The target is an MFT-like protein from flowering plants (Mesangiospermae), possibly a single domain of the full protein. Its binding site is built mostly from loops, with a tryptophan contributed by a strand. All structures and binding effects described here are computed, and none has been measured.

Target sequence: MAASVDPLVVGRVIGEVLDMFVPSVNMSVYYGPKHVTNGCDIKPSMAVNPPKITLTGHTDELYTLIMIDPDAPSPSEPSMREWIHWMVLDIPGGTNPTRGKEILPYMGPRPPVGIHRYILVLFQQKASLGMVEQPPTRANFNTRFFAGHFNLGLPVATIYFNSQKEPANRRR

Starting binder, an 83-residue minibinder: MLSFAEKVKKLEEYFKEIFGDPEAYKKFKKISKEVIELAEKYGINVKLAFLILYEAITPLLAEAEDEGKTEKFFKFFREIANA

Structure prediction before any mutation:
Amino acid sequence: MAASVDPLVVGRVIGEVLDMFVPSVNMSVYYGPKHVTNGCDIKPSMAVNPPKITLTGHTDELYTLIMIDPDAPSPSEPSMREWIHWMVLDIPGGTNPTRGKEILPYMGPRPPVGIHRYILVLFQQKASLGMVEQPPTRANFNTRFFAGHFNLGLPVATIYFNSQKEPANRRR
Amino acid sequence: MLSFAEKVKKLEEYFKEIFGDPEAYKKFKKISKEVIELAEKYGINVKLAFLILYEAITPLLAEAEDEGKTEKFFKFFREIANA
């Protein structure tokens, strides 16, 4: 049991951002040809557009997907934790986010300083969430509070990747 | 004591000083003017207005190559926002 190390624990996603949970849904994430695995590196230029995501389950089940950055604007002083990059509700099981209701459009990674974690979190809904207002800002989003407020329980799947600023083409 | 608009002017001056990029500075001023107008039109409180400003300028800061200067700018931003 303690012989393996969970990459979500090693990456401090569990603990810093999310509570411990038992994965119960398979979520597949691709940026172009790149299969995203926990802790892998994804360049911002590869993640401009939303990733291809598929999830298991029955079409009677509804899911909420969010993408968050707990390291904004800098991992040494993450004063805007969490920055929410994407929010899609009412995704039918066995499908993908294009079948859901997008409350906050996808915003690709744009880390200004340091290496940031980008966490895709999936929750199973008990019913349609009804009206959910778009937050007035992406900064200081609170995933635990959101999940509690909408009675989403613990995550059913989580995948994270790391991203950092690429060399700029134009000189400064 | 200082209004949101006055605090934003201090941020604009520091941005110009630390990055030395006239094109980025023009973009910053355009964004900051829009945020000031939005905050006044809808009576947005100062704390929220700074978060909106931060979100709006993030693409400019992501283009900057010098992460040390960007970190100093964020430190000053926090100081002004909390003053």

The binder faces the site with helices 3 and 4 and the loop between them. Helix 3 lies against target Met80, Trp83, Arg110 and the stretch from Pro136 to Arg138. Helix 4 meets the target loops around Pro73 and Val113. Each step makes one or more replacements in the binder and is compared with the incumbent, the best design so far.

What does p.Ala56Gly do in helix 3?

Prediction: Affinity rises in the calculation, and Gly56 is carried forward. Neither alanine nor glycine makes a steady contact with the target here, so the contacts don't explain the gain. Losing the methyl group might let the helix settle differently, but that is only an inference.

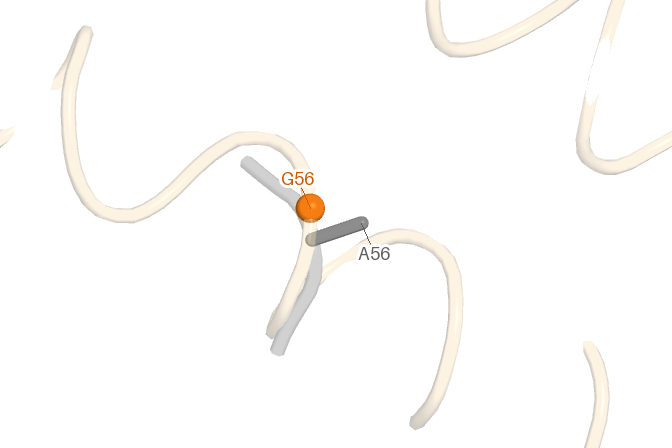
Close-up of p.Ala56Gly, with the old side chain in gray and the new in orange; target residues, blue in these views, are too distant to be drawn here. Throughout, dashed lines are the polar contacts of just the one model drawn; the description keeps to bonds found in a majority of the models.

How does p.Leu51Asn, also in helix 3, compare?

Prediction: The calculation favors it, and Asn51 joins the incumbent. Leucine packs against target Met80, Thr137 and Ala139. Asparagine gives up Met80, keeps the other contacts and adds a hydrogen bond to target Asn140. A polar amide seems to suit this partly polar spot better than a plain hydrocarbon does. Elsewhere, binder Arg78 comes to rest against target Ser79, while binder Glu67 loses its hydrogen bond to the backbone of target Gly114.

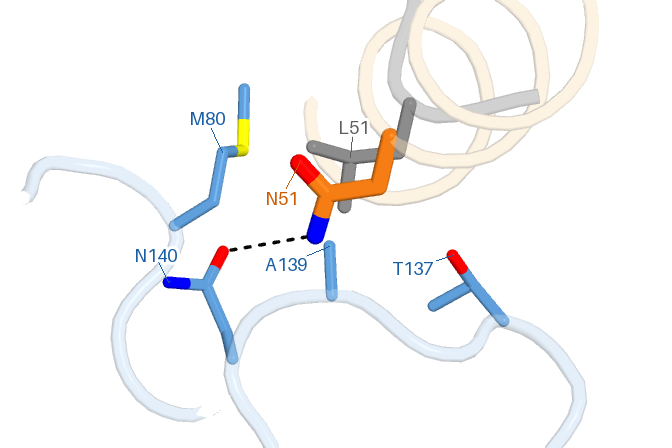
Close-up of p.Leu51Asn with target Met80, Thr137, Ala139 and Asn140.

What happens with p.Ala62Glu + p.Glu67Pro + p.Ala81Arg, spread over both helices?

Prediction: Computed affinity falls sharply, and the incumbent stays. Beforehand, binder Ala62 rests on target Arg110, Glu67 rests on target Val113, and Ala81 has no steady partner. The variant cannot be placed on the target with confidence, so there are no new contacts to read. This step alone cannot assign blame to any one replacement.

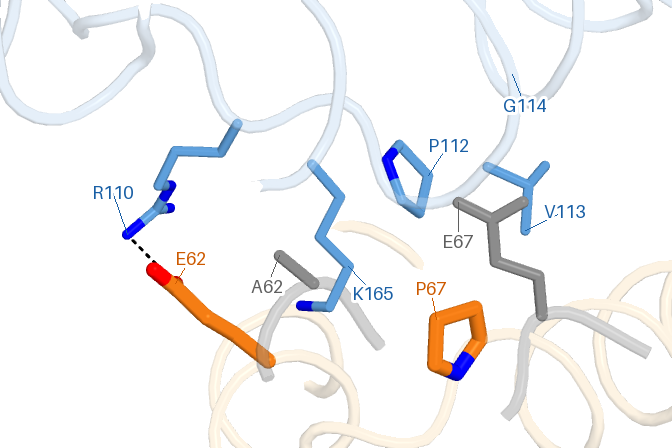
Close-up of p.Ala62Glu + p.Glu67Pro, with target Arg110, Pro112, Val113, Gly114 and Lys165.

And what about p.Tyr54Phe + p.Ala62Glu + p.Glu67Pro?

Prediction: Modelled affinity increases, and all three are kept. In helix 3, Phe54 packs against target Pro73, Met80 and Trp83 just as tyrosine does, but brings no hydroxyl into these largely nonpolar surroundings. Glu62 stays against target Arg110 and adds a salt bridge to it, while its backbone hydrogen-bonds to target Lys165. Pro67 keeps the contact with target Val113, and sits at the start of helix 4, where proline is usually easy to accommodate.

Nearby, binder Glu63 loses its own salt bridge to Arg110, so that pairing has in effect changed hands. Binder Thr58 gains contact with target Trp83, and binder Phe74 with target Ser74. The credit belongs to the replacements as a group.

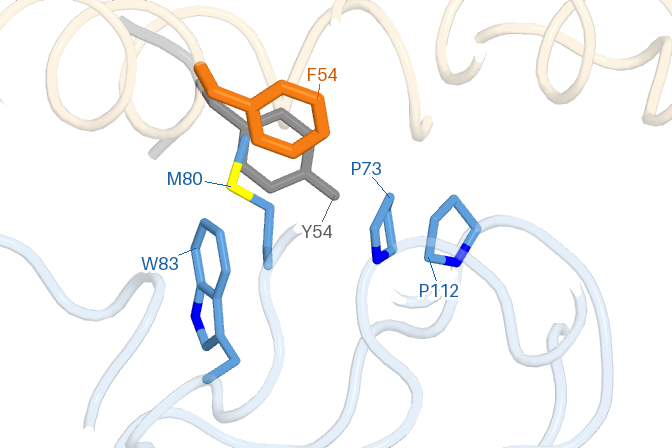
Close-up of p.Tyr54Phe with target Pro73, Met80, Trp83 and Pro112.

How does the design respond to p.Glu55Trp + p.Glu62Ser + p.Phe77His?

Prediction: The set is strongly disfavored by the calculation and is dropped. In the incumbent, Glu55 in helix 3 packs against target Trp83 and Arg138, engaging the arginine through a salt bridge and a hydrogen bond to its backbone. Glu62 pairs with target Arg110, and Phe77 in helix 4 leans on target Met80. The variant has no reliable binding mode. Removing acids that face arginines and making a hydrophobic contact more polar could each be costly, but their effects cannot be separated.

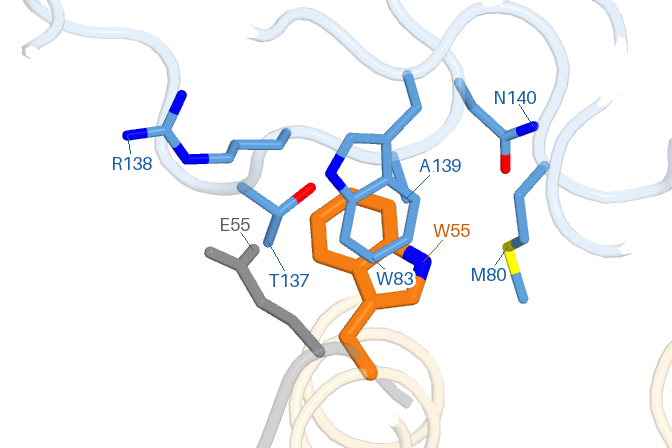
Close-up of p.Glu55Trp, laid onto the incumbent's pose, with target Met80, Trp83 and Thr137 to Asn140.

What does p.Ala81Arg do by itself, near the end of helix 4?

Prediction: Affinity is predicted to rise, and Arg81 enters the incumbent. Where alanine has no steady contact, arginine packs along target Met80 and hydrogen-bonds to target Asn140 and the backbone of target Ser79. Its length and polar tip appear to let it bridge these two loops.

This design differs from the variant in the third step only by having phenylalanine at position 54 in place of tyrosine. In this background, then, removing that hydroxyl makes a large difference to the calculation.

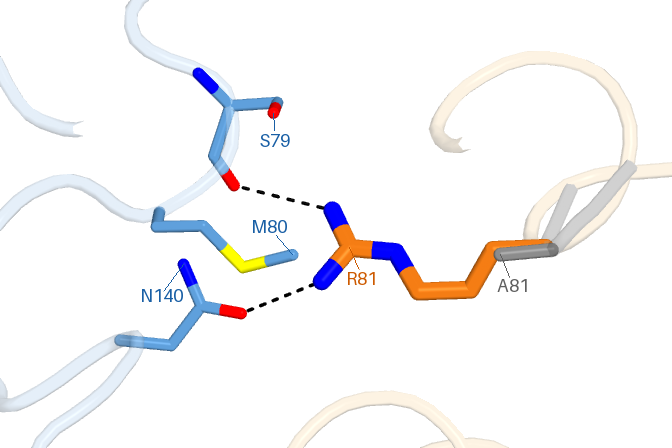
Close-up of p.Ala81Arg with target Ser79, Met80 and Asn140.

Where does p.Phe54Leu take the design?

Prediction: Predicted affinity decreases steeply, so Phe54 remains. The ring nestles among target Pro73, Met80 and Trp83, whereas the leucine variant finds no convincing position on the target. Leucine is hydrophobic too, which suggests that this spot also needs the size and flat face of an aromatic ring.

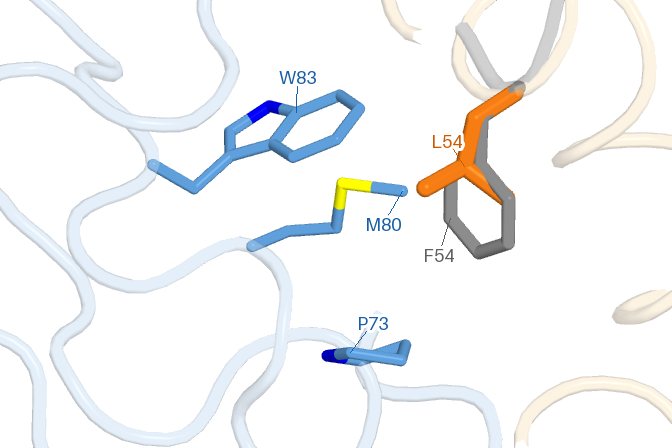
Close-up of p.Phe54Leu, laid onto the incumbent's pose, with target Pro73, Met80 and Trp83.

What is the effect of p.Pro67Leu at the start of helix 4?

Prediction: The calculation disfavors it heavily, and proline is retained. Pro67 packs against target Val113, and with leucine the modelled complex becomes uncertain. Glutamate makes the same contact in earlier designs, so proline is not the only residue that can sit here. Leucine's branched bulk may fit poorly, or the current design may rely on proline to shape the turn into the helix.

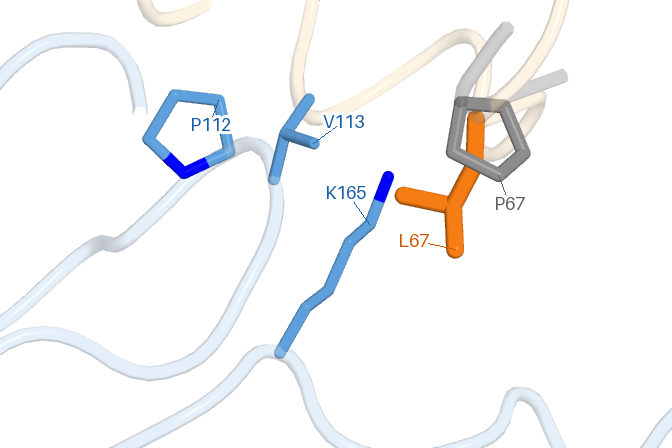
Close-up of p.Pro67Leu with target Pro112, Val113 and Lys165.

How does p.Glu71Leu fare, a turn further along helix 4?

Prediction: Computed affinity is essentially unchanged, and the incumbent keeps Glu71. Glutamate hydrogen-bonds to target Ser74 and Ser76, while leucine only grazes those serines, Glu77 and Val113. The bonds seem to contribute little on balance, perhaps because water can satisfy the same groups.

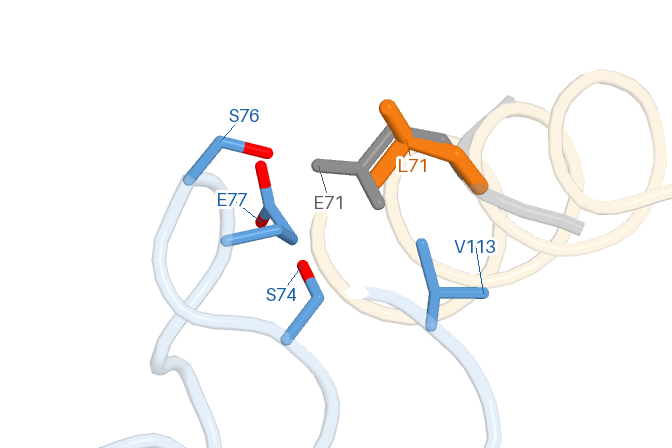
Close-up of p.Glu71Leu with target Ser74, Ser76, Glu77 and Val113.

What follows from p.Glu55Pro in helix 3?

Prediction: A large fall in predicted affinity leaves Glu55 in place. In this incumbent, the glutamate packs against target Trp83 and Arg138 and hydrogen-bonds to Thr137 and the Arg138 backbone. The proline variant yields no trustworthy complex. Proline cannot make those side-chain bonds and tends to bend a helix, so lost contacts and a distorted backbone are both plausible causes.

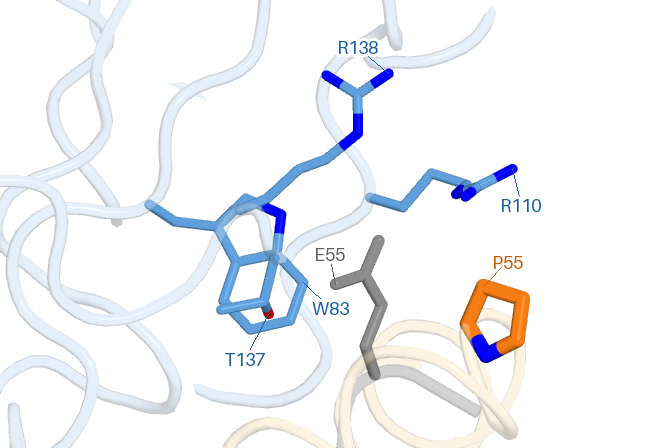
Close-up of p.Glu55Pro, laid onto the incumbent's pose, with target Trp83, Arg110, Thr137 and Arg138.

What changes with p.Arg81Tyr?

Prediction: Affinity falls a long way in the model, and arginine stays. Tyrosine merely brushes target Asn140, giving up arginine's hydrogen bonds and its packing on Met80. Binder Asn51 gains packing against Asn140, but binder Leu48 loses target Thr137, and the backbones of binder Glu62 and Ala64 lose their bonds to target Lys165. The stiff ring apparently cannot follow arginine's path, and the effect spreads across the interface.

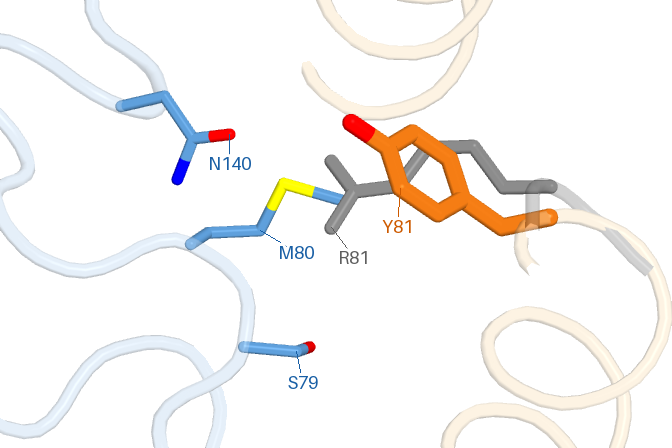
Close-up of p.Arg81Tyr with target Ser79, Met80 and Asn140.

How is p.Lys75Tyr, in helix 4, received?

Prediction: It is strongly disfavored by the calculation and is not adopted. Lysine makes only glancing contact with target Glu77, and tyrosine has no steady partner at all. Losing a positive charge near that glutamate may matter, but the contacts don't account for so large an effect.

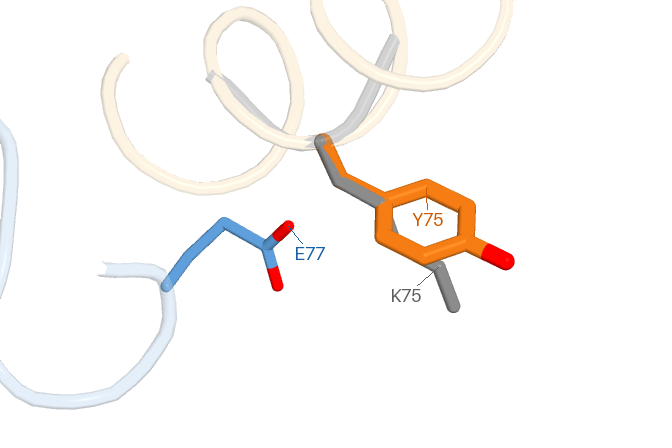
Close-up of p.Lys75Tyr with target Glu77.

What does p.Arg81His bring?

Prediction: Modelled affinity decreases greatly, and Arg81 is again retained. Histidine forms no lasting contact, leaving target Ser79, Met80 and Asn140 without this partner. Taken with alanine and tyrosine, the result suggests that the position needs a long, flexible hydrogen-bond donor, and that being polar is not enough.

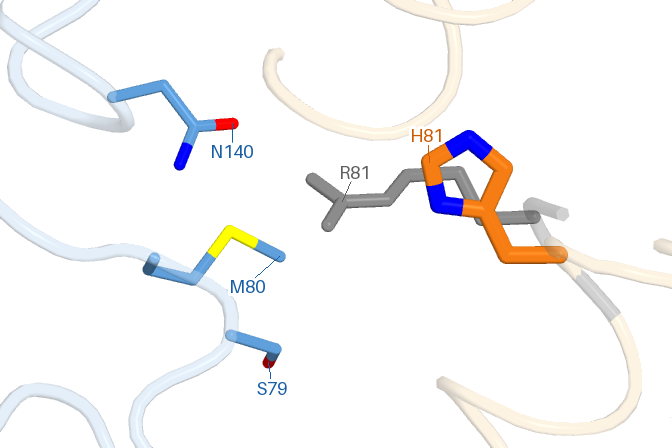
Close-up of p.Arg81His with target Ser79, Met80 and Asn140.

What comes of p.Phe74Leu in the middle of helix 4?

Prediction: Predicted affinity falls markedly, so the incumbent stands. Binder Phe74 spans two target loops, touching Pro73, Ser74 and Glu77 on one and Pro112 and Val113 on the other. With leucine, the binder's placement is no longer dependable. The smaller side chain probably cannot fill the space between them.

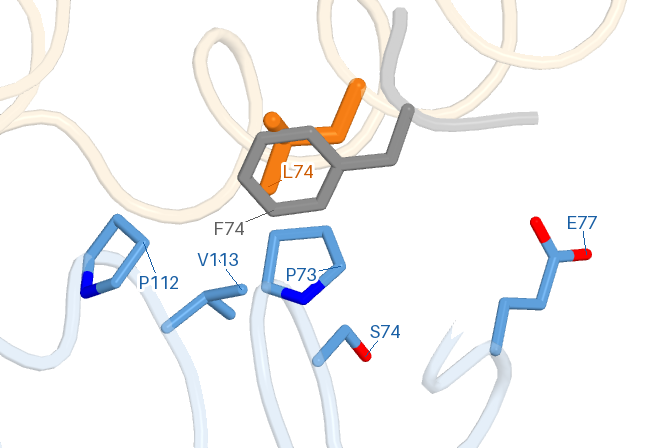
Close-up of p.Phe74Leu with target Pro73, Ser74, Glu77, Pro112 and Val113.

And how does p.Thr70Leu, also in helix 4, turn out?

Prediction: The calculation favors it, and Leu70 is carried forward. Threonine packs against target Val113, whereas leucine packs against target Pro112. A longer, fully nonpolar side chain plausibly suits the proline ring, while binder Pro67 and Phe74 continue to cover Val113.

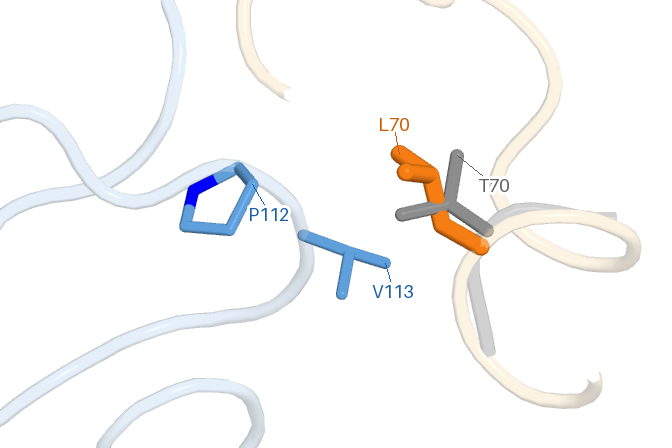
Close-up of p.Thr70Leu with target Pro112 and Val113.

That last incumbent is the best design of the run, carrying p.Leu51Asn + p.Tyr54Phe + p.Ala56Gly + p.Ala62Glu + p.Glu67Pro + p.Thr70Leu + p.Ala81Arg. Its predicted affinity is far higher than that of the starting binder, and its interface is modelled with confidence.

Final sequence: MLSFAEKVKKLEEYFKEIFGDPEAYKKFKKISKEVIELAEKYGINVKLAFNILFEGITPLLEEAEDPGKLEKFFKFFREIRNA

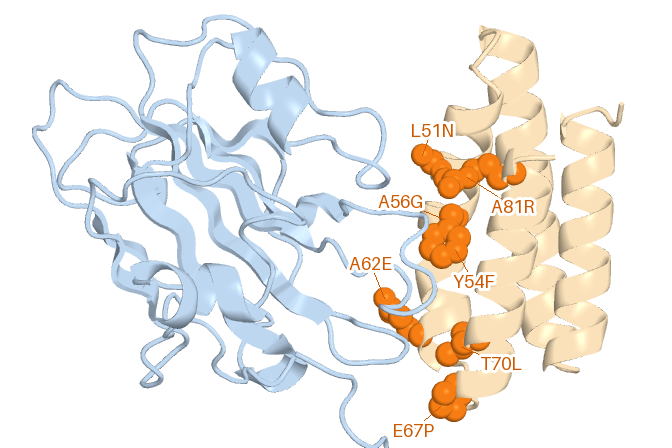
The whole final complex, with the target in pale blue, the binder in pale orange and the side chains that differ from the start as orange spheres.

So what does this target want from a binder? The predictions favor a nonpolar center built on phenylalanines: binder position 54 against target Pro73, Met80 and Trp83, and position 74 between the Pro73 and Pro112 loops. Leucine at 70 extends that surface onto Pro112. Phe77 on Met80 and Pro67 on Val113 complete it in the final model.

Around this center, the predictions favor polar side chains that reach particular partners. These are asparagine at 51 for target Asn140, glutamate at 55 for Thr137 and Arg138, and arginine at 81 for Ser79 and Asn140. Glutamate at 62 suits target Arg110, though it is never tested alone. Position 71 tolerates leucine as well as glutamate, and glycine at 56 is favored without a steady contact.

The calculations argue against shrinking Phe54 or Phe74 to leucine, and against tyrosine at 54 in the setting where it can be compared directly. They also disfavor proline at 55, leucine at 67, tyrosine at 75, and tyrosine or histidine in place of Arg81.